Designing a nanobody against HypC

The nanobody covers a patch of strands and loops on HypC, a hydrogenase maturation factor from a Clostridiales bacterium, where hydrophobic side chains lie among polar ones.

Target sequence: MCLAIPAKVINMNNAHAEVDIMGVRKTVNILLVDDLNVGDKVMVHAGFAISKIEDEYFYFLEDTLQEMLGGSS

Starting nanobody: QVQLQESGGGLVQAGGSLRLSCTYSGQTSSILAVGWFRQAPGKERETVATITFDIGSIQYADAVKGRFTISRDNAKDTVYLEMNSLKPEDTAVYYCASVSEYYDGVPYDNWGQGTQVTVSS

Here is the predicted structure of the unmutated complex.
Amino acid sequence: MCLAIPAKVINMNNAHAEVDIMGVRKTVNILLVDDLNVGDKVMVHAGFAISKIEDEYFYFLEDTLQEMLGGSS
Amino acid sequence: QVQLQESGGGLVQAGGSLRLSCTYSGQTSSILAVGWFRQAPGKERETVATITFDIGSIQYADAVKGRFTISRDNAKDTVYLEMNSLKPEDTAVYYCASVSEYYDGVPYDNWGQGTQVTVSS
Repeated sequence: MCLAIPAKVINMNNAHAEVDIMGVRKTVNILLVDDLNVGDKVMVHAGFAISKIEDEYFYFLEDTLQEMLGGSS
Repeated sequence: QVQLQESGGGLVQAGGSLRLSCTYSGQTSSILAVGWFRQAPGKERETVATITFDIGSIQYADAVKGRFTISRDNAKDTVYLEMNSLKPEDTAVYYCASVSEYYDGVPYDNWGQGTQVTVSS
């Protein structure tokens, strides 16, 4: 199954970034992804970013997950 | 610790091909992913191609898609970069590096020393 999850970059320090994953903060390694900035979105696997993703796709995934968890309000 | 050693660099004419090798040793079970990077004089280092070990996800920089192929040979503890249709702008020092699990589970990077690739017209 898919073991990668969408995350938003909150802060960066050299080869690591703090990311937000559905409200939970985690530190991930960002070696493999170029030109990453605060606010960018990534797919995370096993504690490291594997690719940058577009904002539209990230928000689609977030919205889909929110619908699954609570249904629409 | 993980150690990485690049080989296969050299001088090649435009349109030619090279295969780079990245041989890893040491605590190789800790390796989560390997990437190829390059840095030309006066430029920032850039990611060229990456491969994750457990799920096999592969990514390429736009500039090399269709020309370069990353692959892994588990039996030889080696990741390759097959470079075809080389252009002068591919001239750079090429590095391999790994993302590895380390002590408290925070992934850590390890770097090779680099190999020069020079593409002449």

At the outset, the target's Leu31 and Leu32 meet the nanobody's framework and binding loops (CDRs), its Phe48 touches all three CDRs, and its His45 and Asp34 form hydrogen bonds to the binder. Numbering is sequential along each chain and follows no antibody scheme. All structures and binding outcomes here are computed, not measured. Each variant mutates the working design, meaning the best nanobody so far.

1. Lysine in place of Thr52 with leucine in place of Ile55: a large predicted regression from the working design. These CDR2 residues originally rest on the target's Phe48 and His45, respectively, and the variant finds no reliable pose. A charge beside the phenyl ring may be costly, but the effects of the mutations cannot be separated.

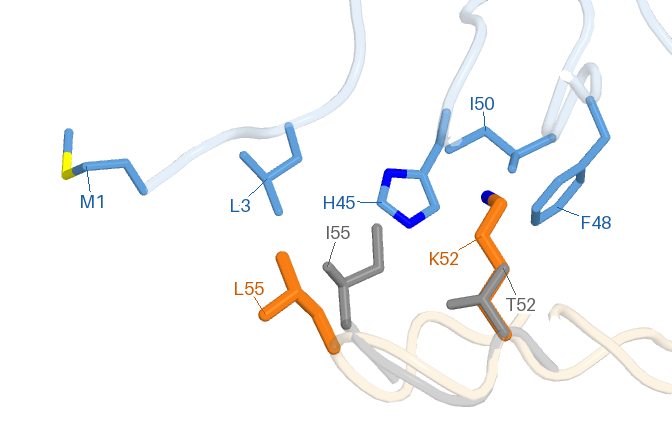
Lysine in place of Thr52 and leucine in place of Ile55, overlaid on the earlier pose near the target's Leu3, His45, Phe48 and Ile50, with old side chains gray, new ones orange and target residues blue. Dashes in these pictures mark polar contacts in a single prediction; the text goes by what most predictions agree on, which may be fewer bonds.

2. Leucine in place of Ser57 is predicted to enhance affinity. This CDR2 serine has no steady contact, whereas leucine packs against the target's Ile50, and the binder's Gln59 gains a hydrogen bond to that residue's backbone. The longer hydrophobic side chain seems to extend the interface. This variant becomes the working design.

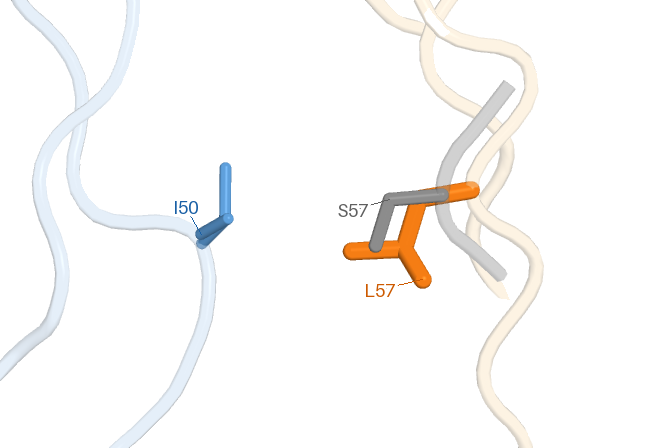
Leucine in place of Ser57, with the target's Ile50.

3. With isoleucine in place of the binder's Leu32 and serine in place of Tyr102, the modelled complex is far less favorable. The CDR1 leucine normally lies against the target's Phe48, while the CDR3 tyrosine makes no lasting contact. No dependable pose emerges, and this pairing alone cannot show which mutation is responsible.

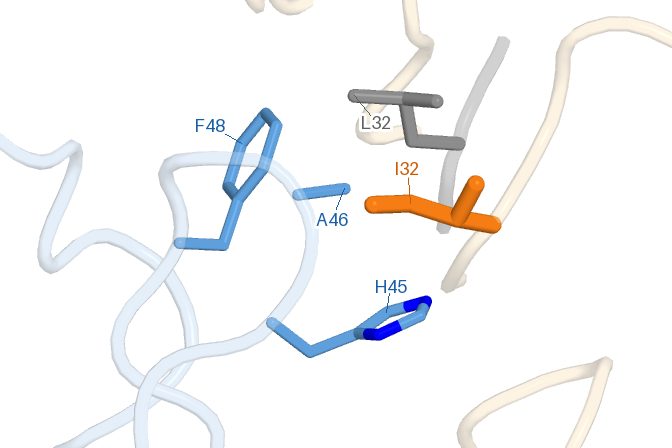
Isoleucine in place of the binder's Leu32, with the target's His45, Ala46 and Phe48.

4. Glycine in place of the binder's Thr50 brings a large predicted regression. This CDR2 threonine packs against the target's Leu32, and without it the docking becomes uncertain. Glycine probably leaves a gap and may loosen the local backbone.

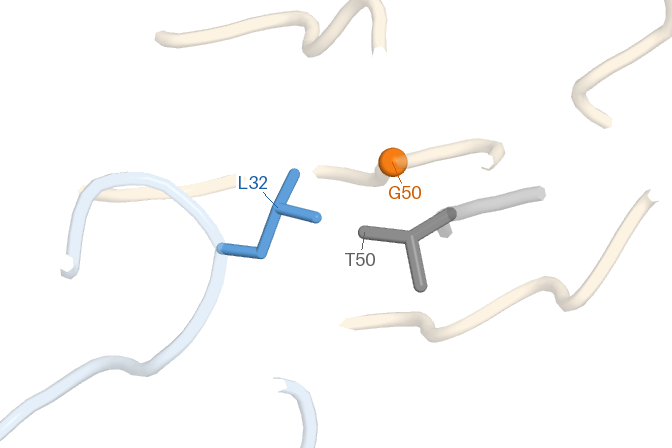
Glycine in place of the binder's Thr50, with the target's Leu32.

5. Isoleucine in place of the binder's Leu32, on its own, is predicted to reduce affinity sharply. It still touches the target's Phe48, and the binder's Asp109 gains a hydrogen bond to the target's Asn29, but Leu57 leaves the target's Ile50. Branching nearer the backbone may shift how the nanobody sits. This mutation could alone account for the outcome of variant 3.

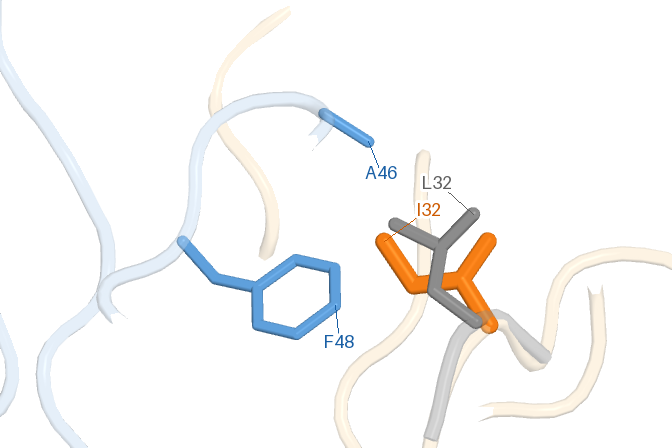
Isoleucine in place of the binder's Leu32, with the target's Ala46 and Phe48.

6. The variant with valine in place of Ile55 is predicted to bind less favorably than the working design. Isoleucine packs against the target's His45, whereas valine touches the target's Leu3 instead. One carbon shorter, it apparently cannot cover the histidine ring as well.

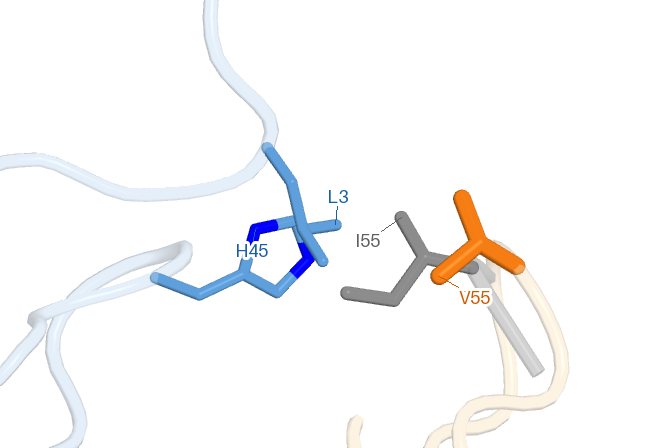
Valine in place of Ile55, with the target's Leu3 and His45.

7. Lysine in place of Asp54 is a predicted regression. The CDR2 aspartate both packs against and hydrogen-bonds to the target's His45, which lysine only grazes. A short carboxylate can accept a hydrogen bond from histidine, a role that a long, positive side chain is unlikely to fill.

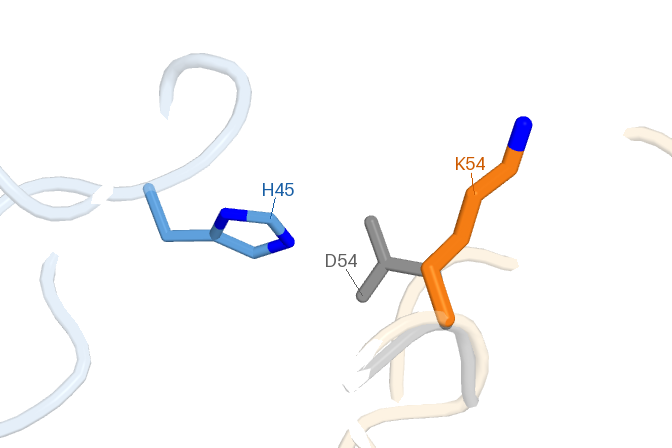
Lysine in place of Asp54, with the target's His45.

8. Tyrosine in place of the binder's Leu32 is expected to weaken binding greatly. Where leucine sits against the target's Phe48, an aromatic ring might stack, yet the variant has no convincing pose. Taken with the isoleucine result, this suggests that the site needs leucine's particular shape.

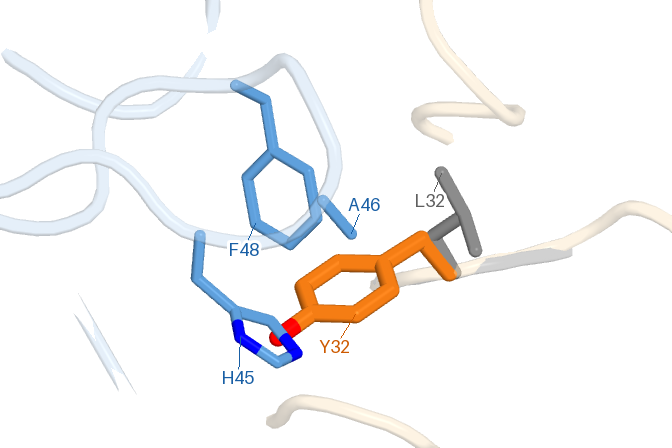
Tyrosine in place of the binder's Leu32, overlaid on the earlier pose near the target's His45, Ala46 and Phe48.

9. With aspartate in place of Val106, modelled binding is less favorable. In the working design this CDR3 valine lies against the target's His16, Thr27 and Val28. Aspartate holds no steady contact, and neighboring Pro107 loses its backbone hydrogen bond to the target's Asn29. The carboxylate probably prefers water, unsettling this part of the loop.

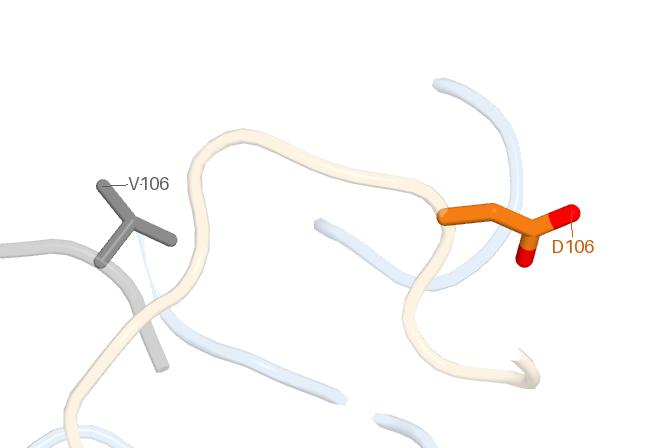
Aspartate in place of Val106, with the old binder overlaid on the new pose and no target residue close enough to draw.

10. Methionine in place of Ala97 gives a large predicted regression. The alanine, at the base of CDR3, only brushes the target's Leu31, and the variant yields no trustworthy pose. That light contact may mark a space too tight for a longer side chain.

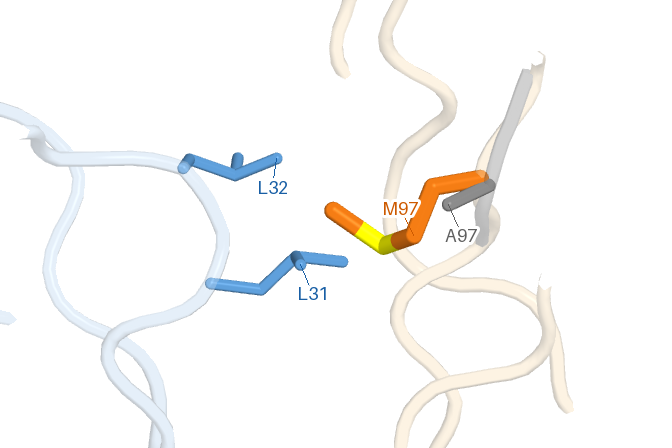
Methionine in place of Ala97, overlaid on the earlier pose near the target's Leu31 and Leu32.

11. Valine in place of the binder's Ile31, together with serine in place of Tyr102, is predicted to enhance affinity. Neither the CDR1 nor the CDR3 position touches the target steadily, before or after, so contacts do not explain the gain. Neither mutation can be credited alone, and both enter the working design.

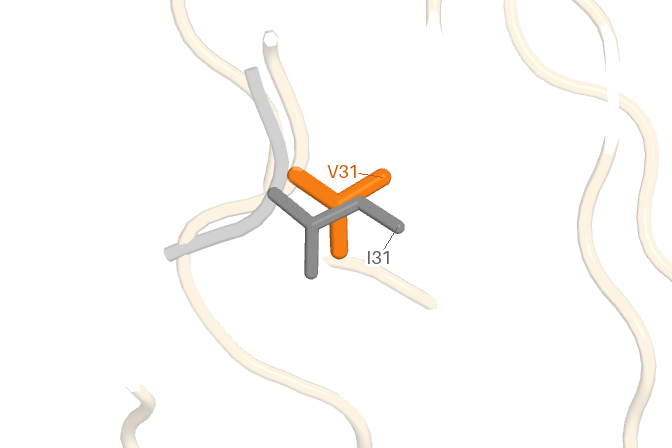
Valine in place of the binder's Ile31, with no target residue close enough to draw.

12. The variant with threonine in place of Pro107 is computed to bind less favorably than the working design. This CDR3 proline packs on the target's Gly47, while its backbone hydrogen-bonds to the target's His16 and Asn29. Threonine adds a hydrogen bond to the Gly47 backbone but loses the one to Asn29, and the binder's Val106 leaves the target's Thr27. Proline's rigid ring probably helps hold the loop in position.

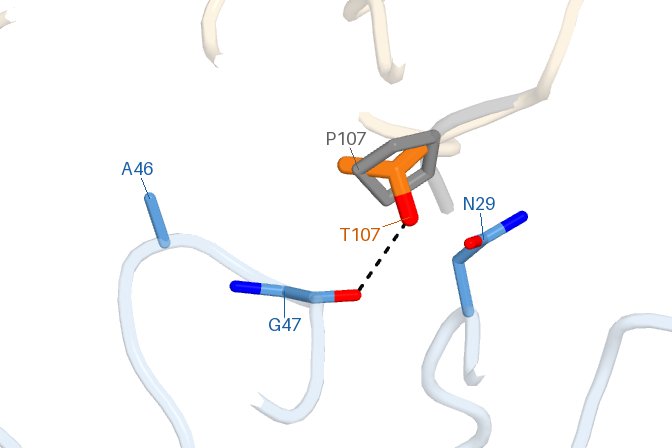
Threonine in place of Pro107, with the target's Asn29, Ala46 and Gly47.

13. Phenylalanine in place of the binder's Thr50 is a large predicted regression. The ring keeps contact with the target's Leu32 and reaches its Ile50, while the binder's Thr47 gains a hydrogen bond to that leucine's backbone. In CDR3, however, Val106 loses the target's Thr27, and Pro107 gives up the target's Asn29 and Gly47 while packing onto His16. The added bulk seems to displace the binder.

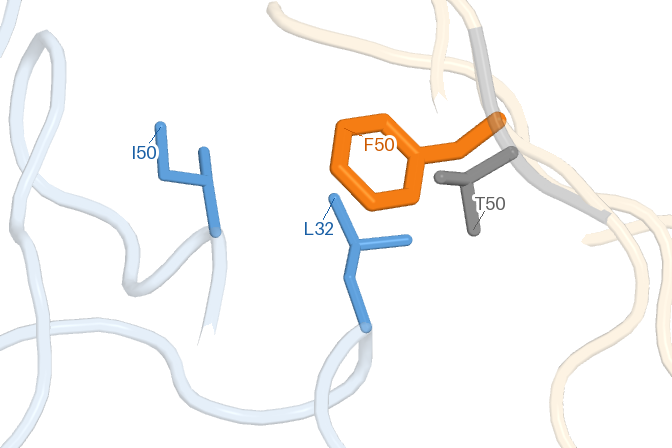
Phenylalanine in place of the binder's Thr50, with the target's Leu32 and Ile50.

14. Lysine in place of Ile55 is predicted to reduce affinity steeply. In the current working design, isoleucine lies against the target's Leu3 and His45; with lysine, no reliable pose is found. Together with the valine result, this suggests a need for both hydrophobicity and sufficient size.

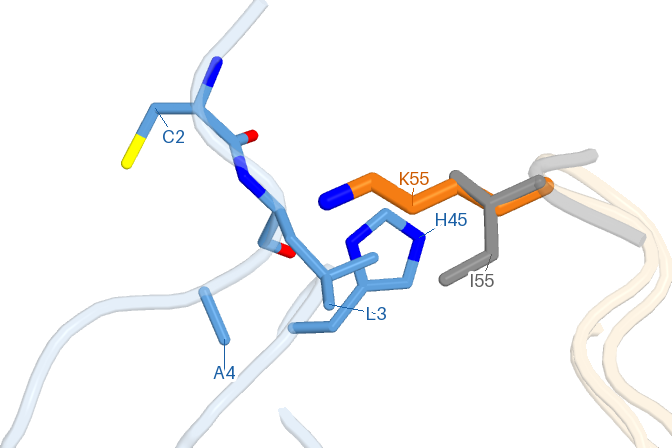
Lysine in place of Ile55, overlaid on the earlier pose near the target's Cys2, Leu3, Ala4 and His45.

15. With glutamate in place of Asp109, modelled binding is more favorable. Like aspartate, this CDR3 glutamate packs against the target's Leu31, but it also touches the target's Ala15 and hydrogen-bonds to its Asn29. The extra methylene apparently gives the same charge a better reach. The mutation joins the working design.

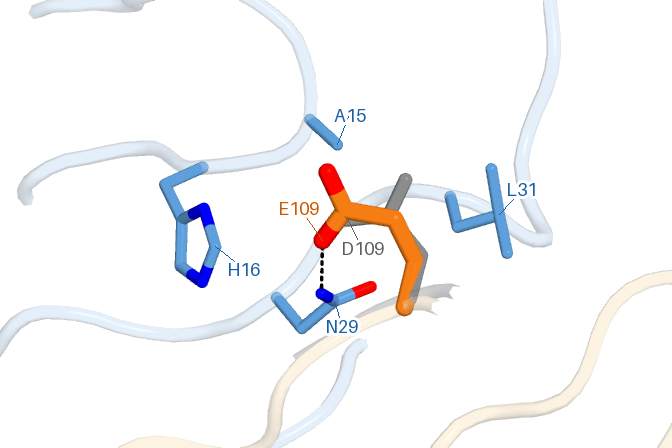
Glutamate in place of Asp109, with the target's Ala15, His16, Asn29 and Leu31.

16. Isoleucine in place of the binder's Thr50 produces a large predicted regression. Contact with the target's Leu32 survives, but the binder's Val106 again loses the target's Thr27. Since glycine and phenylalanine also fare poorly, the position seems to need threonine's modest size, and perhaps its hydroxyl.

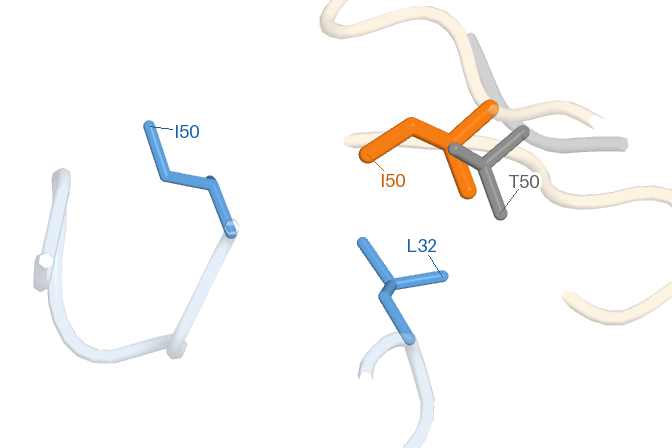
Isoleucine in place of the binder's Thr50, with the target's Leu32 and Ile50.

17. Aspartate in place of Gly35 is expected to weaken binding greatly. This glycine, at the end of CDR1, makes only glancing contact with the target's Leu32, and the variant has no dependable pose. Aspartate probably forces bulk and charge into a tight hydrophobic space.

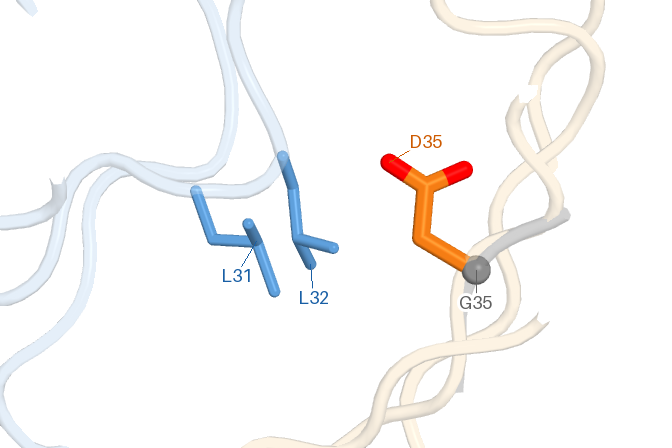
Aspartate in place of Gly35, overlaid on the earlier pose near the target's Leu31 and Leu32.

The best design is variant 15, which carries Val31, Leu57, Ser102 and Glu109. It is predicted to bind far better than the starting nanobody, through a confidently modelled interface.

Final nanobody: QVQLQESGGGLVQAGGSLRLSCTYSGQTSSVLAVGWFRQAPGKERETVATITFDIGLIQYADAVKGRFTISRDNAKDTVYLEMNSLKPEDTAVYYCASVSESYDGVPYENWGQGTQVTVSS

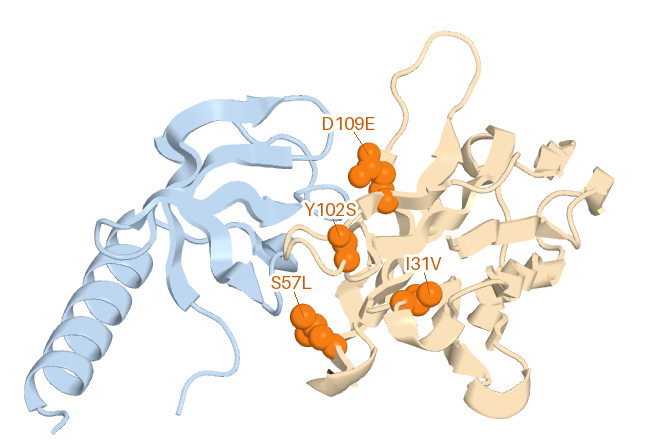
The whole final complex, with the target pale blue, the binder pale orange and side chains that differ from the start shown as orange spheres.

The predictions favor a close fit around the target's Leu31, Leu32 and Phe48. The binder's Phe37, Val99 and Trp111 cover the first of these, its Thr50 meets the second, and its Leu32, Ala33 and Thr52 lie against the phenylalanine. Nearby, the binder's Gly35 and Ala97 appear to need to stay small.

Around that center, the models favor Asp54 and hydrophobic Ile55 against the target's His45, leucine at binder position 57 against the target's Ile50, and glutamate at binder position 109 reaching the target's Asn29. The binder's Val106 and Pro107 hold CDR3 against the target, and its Thr47 hydrogen-bonds to the target's Asp34.

The predictions disfavor changes of size or shape at binder positions 32 and 50, lysine at 54 or 55, shortening Ile55, aspartate at 35 or 106, methionine at 97 and threonine at 107. They favor added reach at the edges of the interface, provided the existing packing stays intact.